The target is the ribonuclease P protein component from Bacteria candidate phyla.

Target sequence: MIAKKHRFYGQGGIRYINRKGSTVRGSLFTVRYVPNKRPASYRAAVVVSKKVTKSAPKRNRIRRRLYELMRTEMGARVLGYDIVIIVFSDKLATMPPQELKAHLSEVLAQVGATS

Starting binder, a nanobody numbered sequentially along its chain: QVQLVESGGGLVQPGGSLRLSCAASGSISSLTRMGWYRQAPGKQRELVAHITSGGTANYADSVKGRFTISRDNAKNTVYLQMNSLKPEDTAVYYCNELFVLPGYYDSFTGILTLSWGQGTQVTVSS

Backbone model:
């Protein structure tokens, strides 16, 4: 798991993922991803702006819940990719864990699929 | 899915004007921006303008004062009015949906492009 967001971004990662990446849309968040040329590895960043919710505790909870799922369960589904999860709904802070997992799993299953 | 369709490109003389339009189908989040990239032959794509859902526009230095981006949220359409065109403005112009990372709102860094249009050709020559 990415320990710090700057590690993901510190080598031109944002410019690269913007230039070469692809997008998968979900109902509550969107994922932008790019191949990372490391088939046994992934990196992930979760972005939750104040426009989603002004509550810093809620934003931190969303980040924590999504990063934990990536670390424990979902990272294997995106090996070979770096991803940015862009959150559009504060529902991710409070929804039941099984529902959150289902939303994330559904979107991540599309990573690497050409539309 | 969001689909973006550009129109309004063409051939124009230096000093002339064109207005590009981009019709979006599907839902555009109020948390994202609309914008225009261009790509000249042999060059990398460059972002030239973007606009918030509330109408706040930002421009690359190379087009400030000549180009105006606007949007009509009811028609789900964004426009690029291009005045005082120069040969160096010759490019394929792409409409985009953009996410700007927190802390970069008025800059042209920290951009994640979520959708691309097919592009419309603008040619400025005598």
């Amino acid at each position: 798991m990415i320990a710090k967001k700057h590690r993901f971004y510190g080598q031109g990662g944002i410019r690269y993922i913007n230039r070469k990446g692809s997008t998968v849309r979900g109902s509550l968040f969107t994922v932008r991803y790019v191949p990372n040329k490391r088939p046994a590895s992934y990196r992930a960043a979760v972005v939750v702006s104040k426009k989603v919710t002004k509550s810093a505790p809620k934003r931190n909870r969303i980040r924590r819940r999504l990063y934990e799922l990536m670390r424990t369960e979902m990272g294997a589904r995106v090996l070979g990719y770096d991803i940015v999860i862009i959150v559009f709904s504060d529902k991710l802070a409070t929804m039941p864990p099984q529902e959150l997992k289902a939303h994330l799993s559904e979107v991540l299953a599309q990573v690497g699929a050409t539309s | 899915q969001v689909q973006l369709v550009e129109s309004g490109g063409g051939l124009v003389q230096p000093g002339g004007s064109l207005r590009l339009s981009c019709a979006a189908s599907g839902s555009i989040s109020s948390l994202t921006r609309m914008g225009w990239y261009r790509q000249a032959p042999g060059k990398q794509r460059e972002l030239v303008a973007h606009i918030t859902s509330g109408g706040t526009a930002n421009y690359a230095d190379s087009v400030k004062g000549r180009f105006t981006i606007s949007r009509d949220n009811a028609k789900n359409t964004v426009y690029l009015q291009m005045n005082s065109l120069k040969p160096e403005d010759t490019a394929v112009y792409y409409c985009n949906e953009l996410f700007v990372l927190p802390g970069y709102y008025d800059s042209f860094t920290g951009i994640l492009t979520l959708s691309w249009g097919q592009g419309t050709q603008v040619t400025v020559s005598s």

All structures and outcomes here are computed, not measured, with each effect judged at the predicted binding interface.

## Round 1: position 102

With p.Pro102Leu in the binder's CDR3, predicted affinity falls sharply. Pro102 rests against target Val47 and Ser49, whereas the leucine variant cannot be placed reliably on the target. Proline's compact ring restricts the backbone, so it may shape the loop as well as supply contact. The starting design remains the template, the best design so far, on which each swap is made.

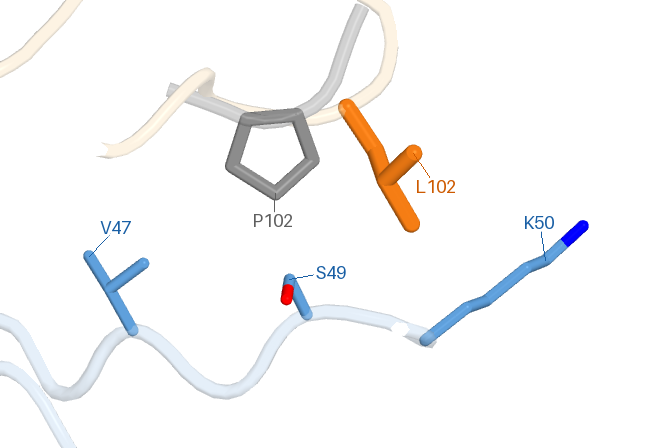
p.Pro102Leu near target Val47, Ser49 and Lys50, with the old side chain gray, the new one orange and target residues blue. The close-ups each come from a single predicted structure, whose polar contacts are dashed; a bond that most other predictions lack is treated as absent in the text.

## Round 2: position 114

The CDR3 swap p.Leu114Phe is predicted to be strongly deleterious. Leu114 hydrogen-bonds through its backbone to Thr23, on a target strand, and the variant has no dependable binding geometry. Phenylalanine has the same backbone groups, so its bulky ring may be keeping them out of position.

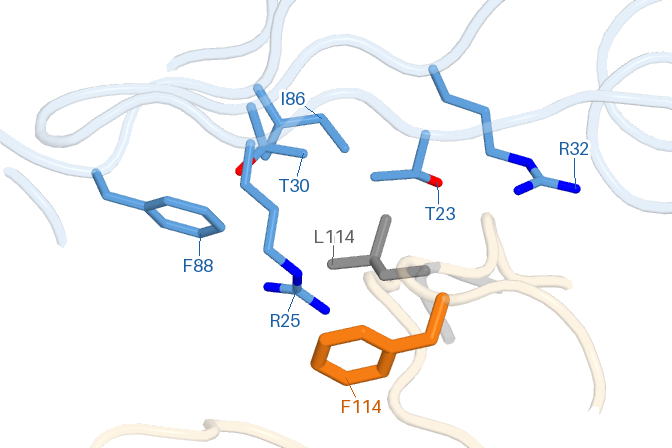
p.Leu114Phe laid onto the template's pose, near target Thr23, Arg25, Arg32 and Phe88.

## Round 3: position 112

Predicted affinity drops steeply with p.Leu112Phe, also in CDR3. Leucine sits against Val84 and Ile86 on the target's strands. Phenylalanine keeps Val84 but trades Ile86 for the helix residues Ile14 and Ile17, while binder Tyr104 gains a hydrogen bond to target Gln11. The new contacts do not compensate, which suggests that fit matters here as well as hydrophobicity.

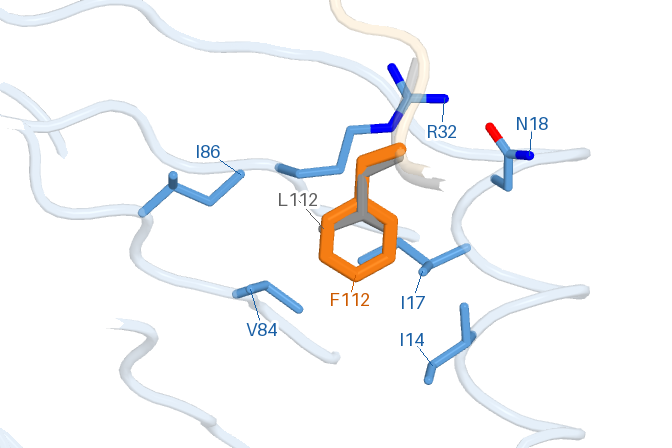
p.Leu112Phe among target Ile14, Ile17, Val84 and Ile86.

## Round 4: position 112

At the same site, p.Leu112Ala brings a large fall in predicted affinity. The modelled complex becomes uncertain. Alanine's methyl group is probably too short to cover target Val84 and Ile86 as leucine does.

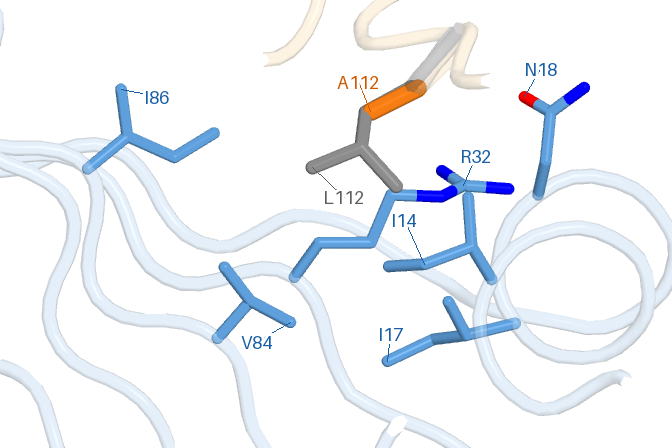
p.Leu112Ala overlaid on the template's pose, with target Ile14, Ile17, Val84 and Ile86.

## Round 5: position 29

In CDR1, p.Ser29Gly is predicted to be deleterious. Serine only grazes Phe88 in a target loop, and glycine makes no lasting contact, although binder Tyr104 now leans on target Gln11. So faint a lost contact hardly explains the result; glycine may also loosen CDR1.

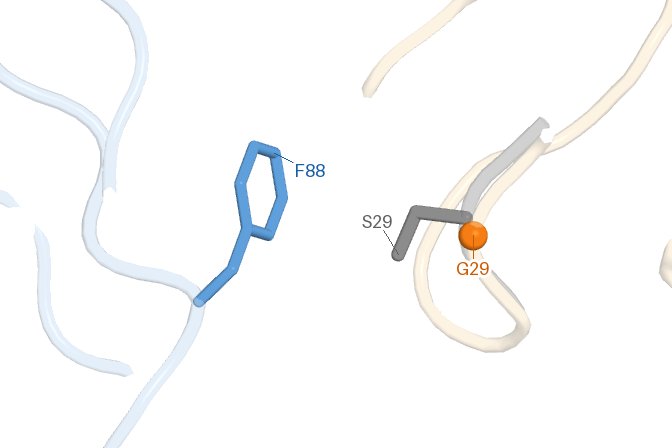
p.Ser29Gly beside target Phe88.

## Round 6: position 110

The swap p.Gly110Val in CDR3 lowers predicted affinity greatly. Gly110 just brushes Ile14 on a target helix, and with valine no convincing complex emerges. A branched side chain may lack room, or the loop may need a backbone bend that glycine adopts more easily.

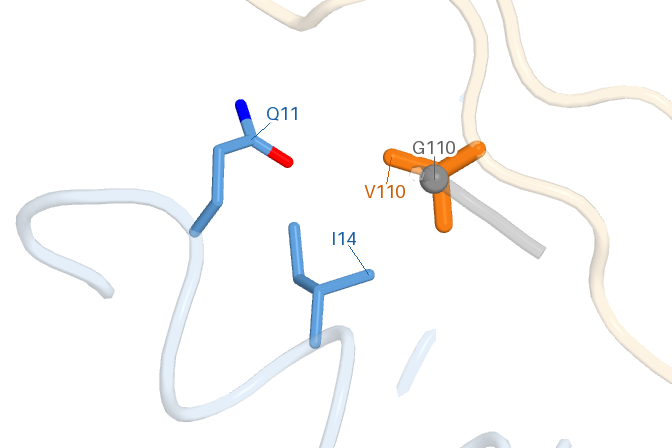
p.Gly110Val near target Gln11 and Ile14.

## Round 7: position 114

For p.Leu114Tyr, the predicted effect is severely deleterious. Leucine's backbone bond to target Thr23 gives way to an unresolved binding mode. Tyrosine and phenylalanine fare alike, pointing to their shared ring as the likely obstacle, with or without a hydroxyl.

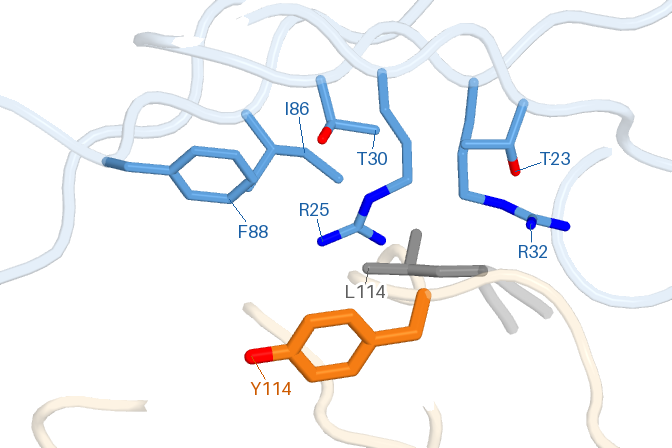
p.Leu114Tyr with target Thr23, Arg25, Arg32 and Phe88.

## Round 8: position 97

Predicted affinity plunges with the CDR3 swap p.Glu97Asn. Glu97 forms a salt bridge with Arg25 on a target strand, while the variant has no trustworthy placement. Asparagine is shorter and uncharged, so the cost probably reflects lost charge pairing, lost reach or both.

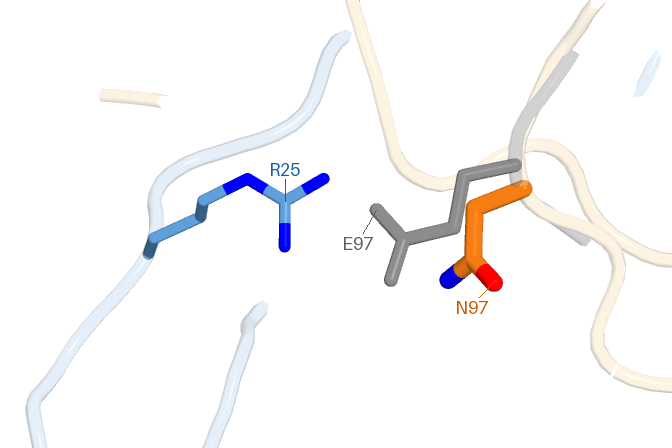
p.Glu97Asn superimposed on the template's pose, beside target Arg25.

## Round 9: position 112

The swap p.Leu112Trp is predicted to be highly deleterious. Leucine's packing against target Val84 and Ile86 is replaced by an arrangement too uncertain to interpret. With one smaller and two larger residues all faring poorly, this site appears to select for leucine's size and shape.

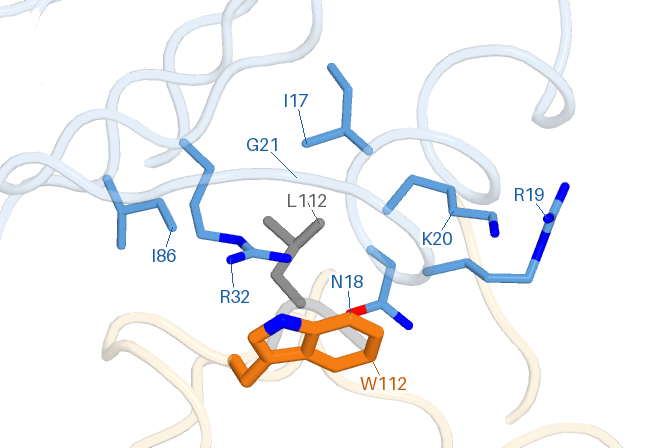
p.Leu112Trp near target Ile17, Asn18, Arg32 and Ile86.

## Round 10: position 101

With p.Leu101Gln in CDR3, predicted affinity falls a long way. Leu101 lies against target Ile14 and Val47, spanning a helix and a strand, but the glutamine variant finds no reliable fit. A polar amide is probably a poor partner for these hydrocarbon side chains, which cannot replace its hydrogen bonds to water.

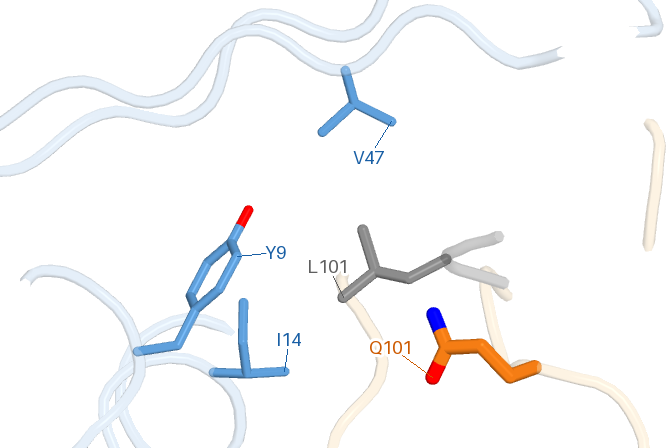
p.Leu101Gln placed on the template's pose, with target Tyr9, Ile14 and Val47.

## Round 11: position 102

Predicted affinity declines with p.Pro102Asn. Asparagine gives up proline's packing on target Val47 and Ser49 for a hydrogen bond to Ser49, and binder Tyr104 comes to rest on target Gln11. That bond may explain why the loss is milder than with leucine, but neither replacement offers proline's rigid ring.

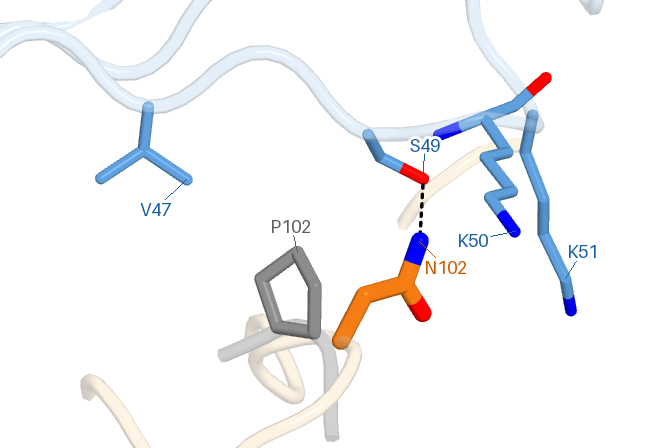
p.Pro102Asn near target Val47, Ser49, Lys50 and Lys51.

## Round 12: position 31

The CDR1 swap p.Leu31Trp carries a heavy penalty in predicted affinity. Leu31 nestles against target Lys51 and Phe88, whereas the tryptophan variant's position on the target is unclear. The large indole may not fit a space that suits leucine.

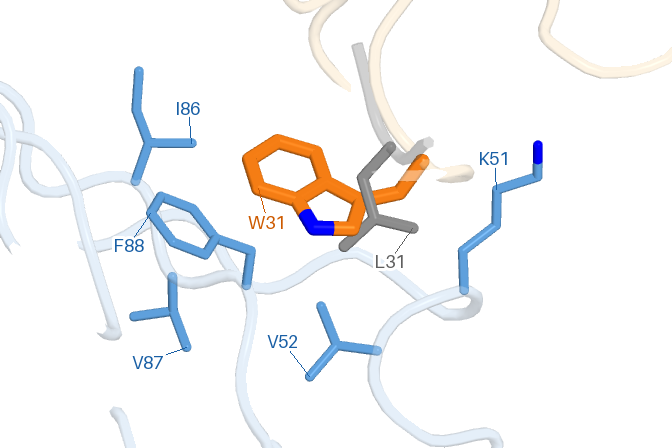
p.Leu31Trp among target Lys51, Val52, Ile86 and Phe88.

## Round 13: position 108

In CDR3, p.Phe108Leu is predicted to be beneficial. Neither side chain makes sustained contact with the target. The changes appear in CDR1, where Ser29 now settles against target Phe88 and Leu31 reaches target Val52. The effect seems indirect, perhaps a shift in how the loops sit, though the contacts do not show how. This variant becomes the template.

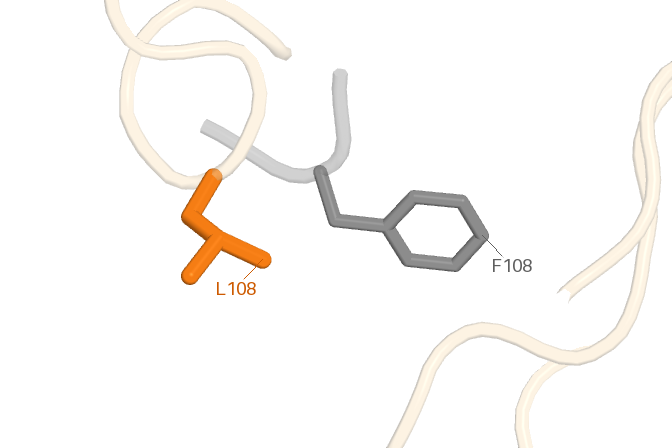
p.Phe108Leu, with no target residue close enough to be drawn.

## Round 14: position 115

On the new template, p.Ser115Gly in CDR3 cuts predicted affinity drastically. Ser115 hydrogen-bonds to target Arg25, the same residue that pairs with binder Glu97, and the glycine variant cannot be positioned with confidence. Removing the hydroxyl and freeing the backbone could both contribute.

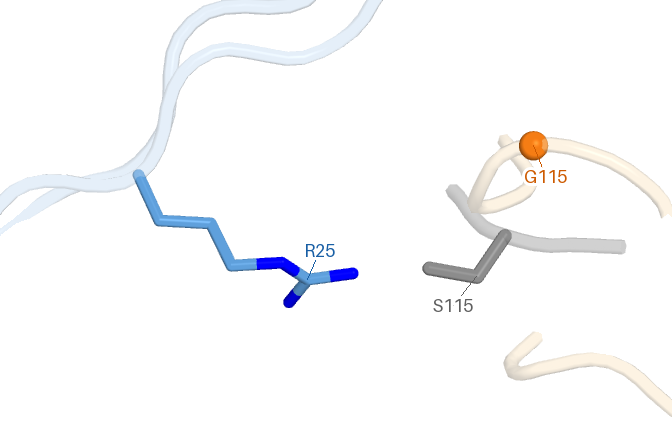
p.Ser115Gly laid over the template's pose, next to target Arg25.

## Round 15: position 113

Predicted affinity rises with the CDR3 swap p.Thr113Val. Threonine hydrogen-bonds to the target helix residue Asn18 through both backbone and side chain. Valine keeps the backbone bond, packs against Asn18 and makes a backbone bond to target Arg32, seen in the starting design but absent from the template. Binder Trp116 gains a hydrogen bond to the Asn18 backbone, while binder Leu31 loses touch with target Val52.

Valine has nearly threonine's shape, with a methyl in place of the hydroxyl, so a branched shape and well-placed backbone seem to matter more than side-chain polarity. The swap joins p.Phe108Leu in the template.

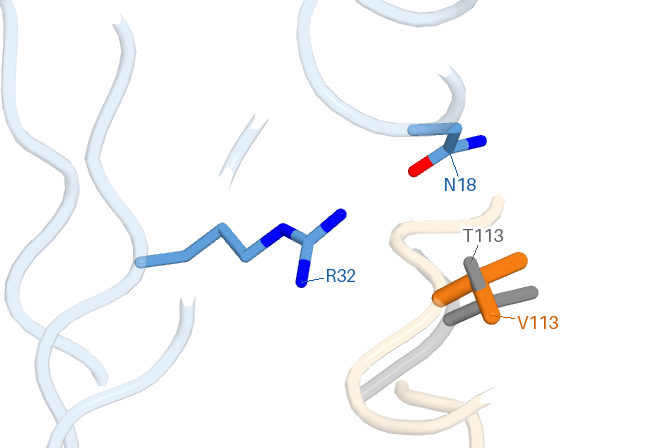
p.Thr113Val beside target Asn18 and Arg32.

## Round 16: position 33

The CDR1 swap p.Arg33Ile is predicted to be deleterious. Arg33 lies close to target Lys51, another positive charge. Isoleucine removes that pairing but forms no stable contact of its own, and binder Leu112 loses its packing on target Val84. Any relief from repulsion seems to be outweighed, perhaps because arginine helps support the neighboring CDR3. The template keeps Arg33.

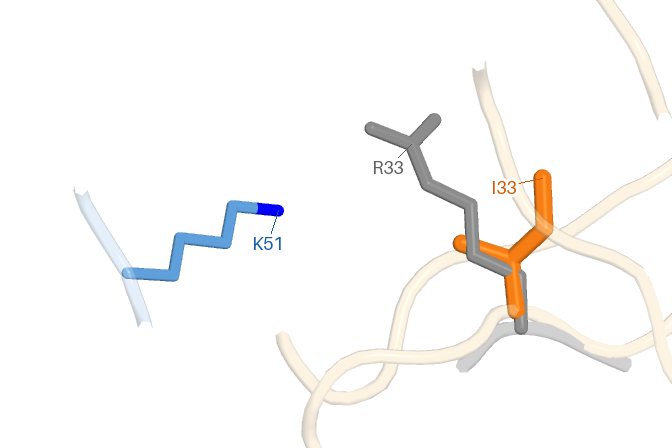
p.Arg33Ile near target Lys51.

## What the predictions favor

The best design overall is p.Phe108Leu/p.Thr113Val, with a confidently modelled interface and higher predicted affinity than the starting nanobody.

Final sequence: QVQLVESGGGLVQPGGSLRLSCAASGSISSLTRMGWYRQAPGKQRELVAHITSGGTANYADSVKGRFTISRDNAKNTVYLQMNSLKPEDTAVYYCNELFVLPGYYDSLTGILVLSWGQGTQVTVSS

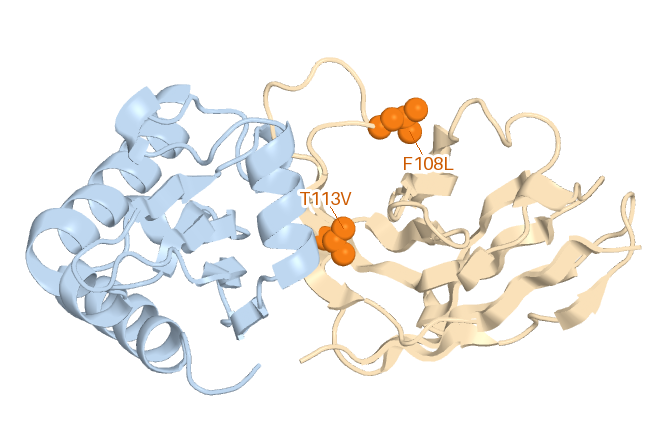
The final complex, with the target pale blue, the binder pale orange and the side chains that differ from the start as orange spheres.

The predictions favor a CDR3 that closely fits the target's hydrophobic surface. Binder Leu101 covers target Ile14 and Val47, Pro102 meets Val47 and Ser49, and Leu112 covers Val84 and Ile86. These positions prefer leucine or proline to every replacement tried. Binder Phe99, never varied, lies against target Val47, Ile86 and Phe88. From CDR1, Ser29, Leu31 and Thr32 gather around target Phe88, with Leu31 also meeting Lys51.

Polar contacts complete the modelled interface. Target Arg25 is best served by an acidic side chain at binder position 97 and a small hydrogen-bonding one at 115. The backbone of binder residues 111, 113 and 114 bonds to target Asn18, Arg32 and Thr23, and framework Trp116 also engages Asn18. Valine is favored over threonine at 113, and leucine over phenylalanine at 108, away from the contact surface.

In the binder, the predictions argue against aromatic bulk at 31, 112 and 114, a shortened side chain at 112, a polar amide at 101 and valine in place of Gly110. They also discourage glycine at 29 or 115, and exchanging Arg33 for isoleucine simply because it sits near a like charge.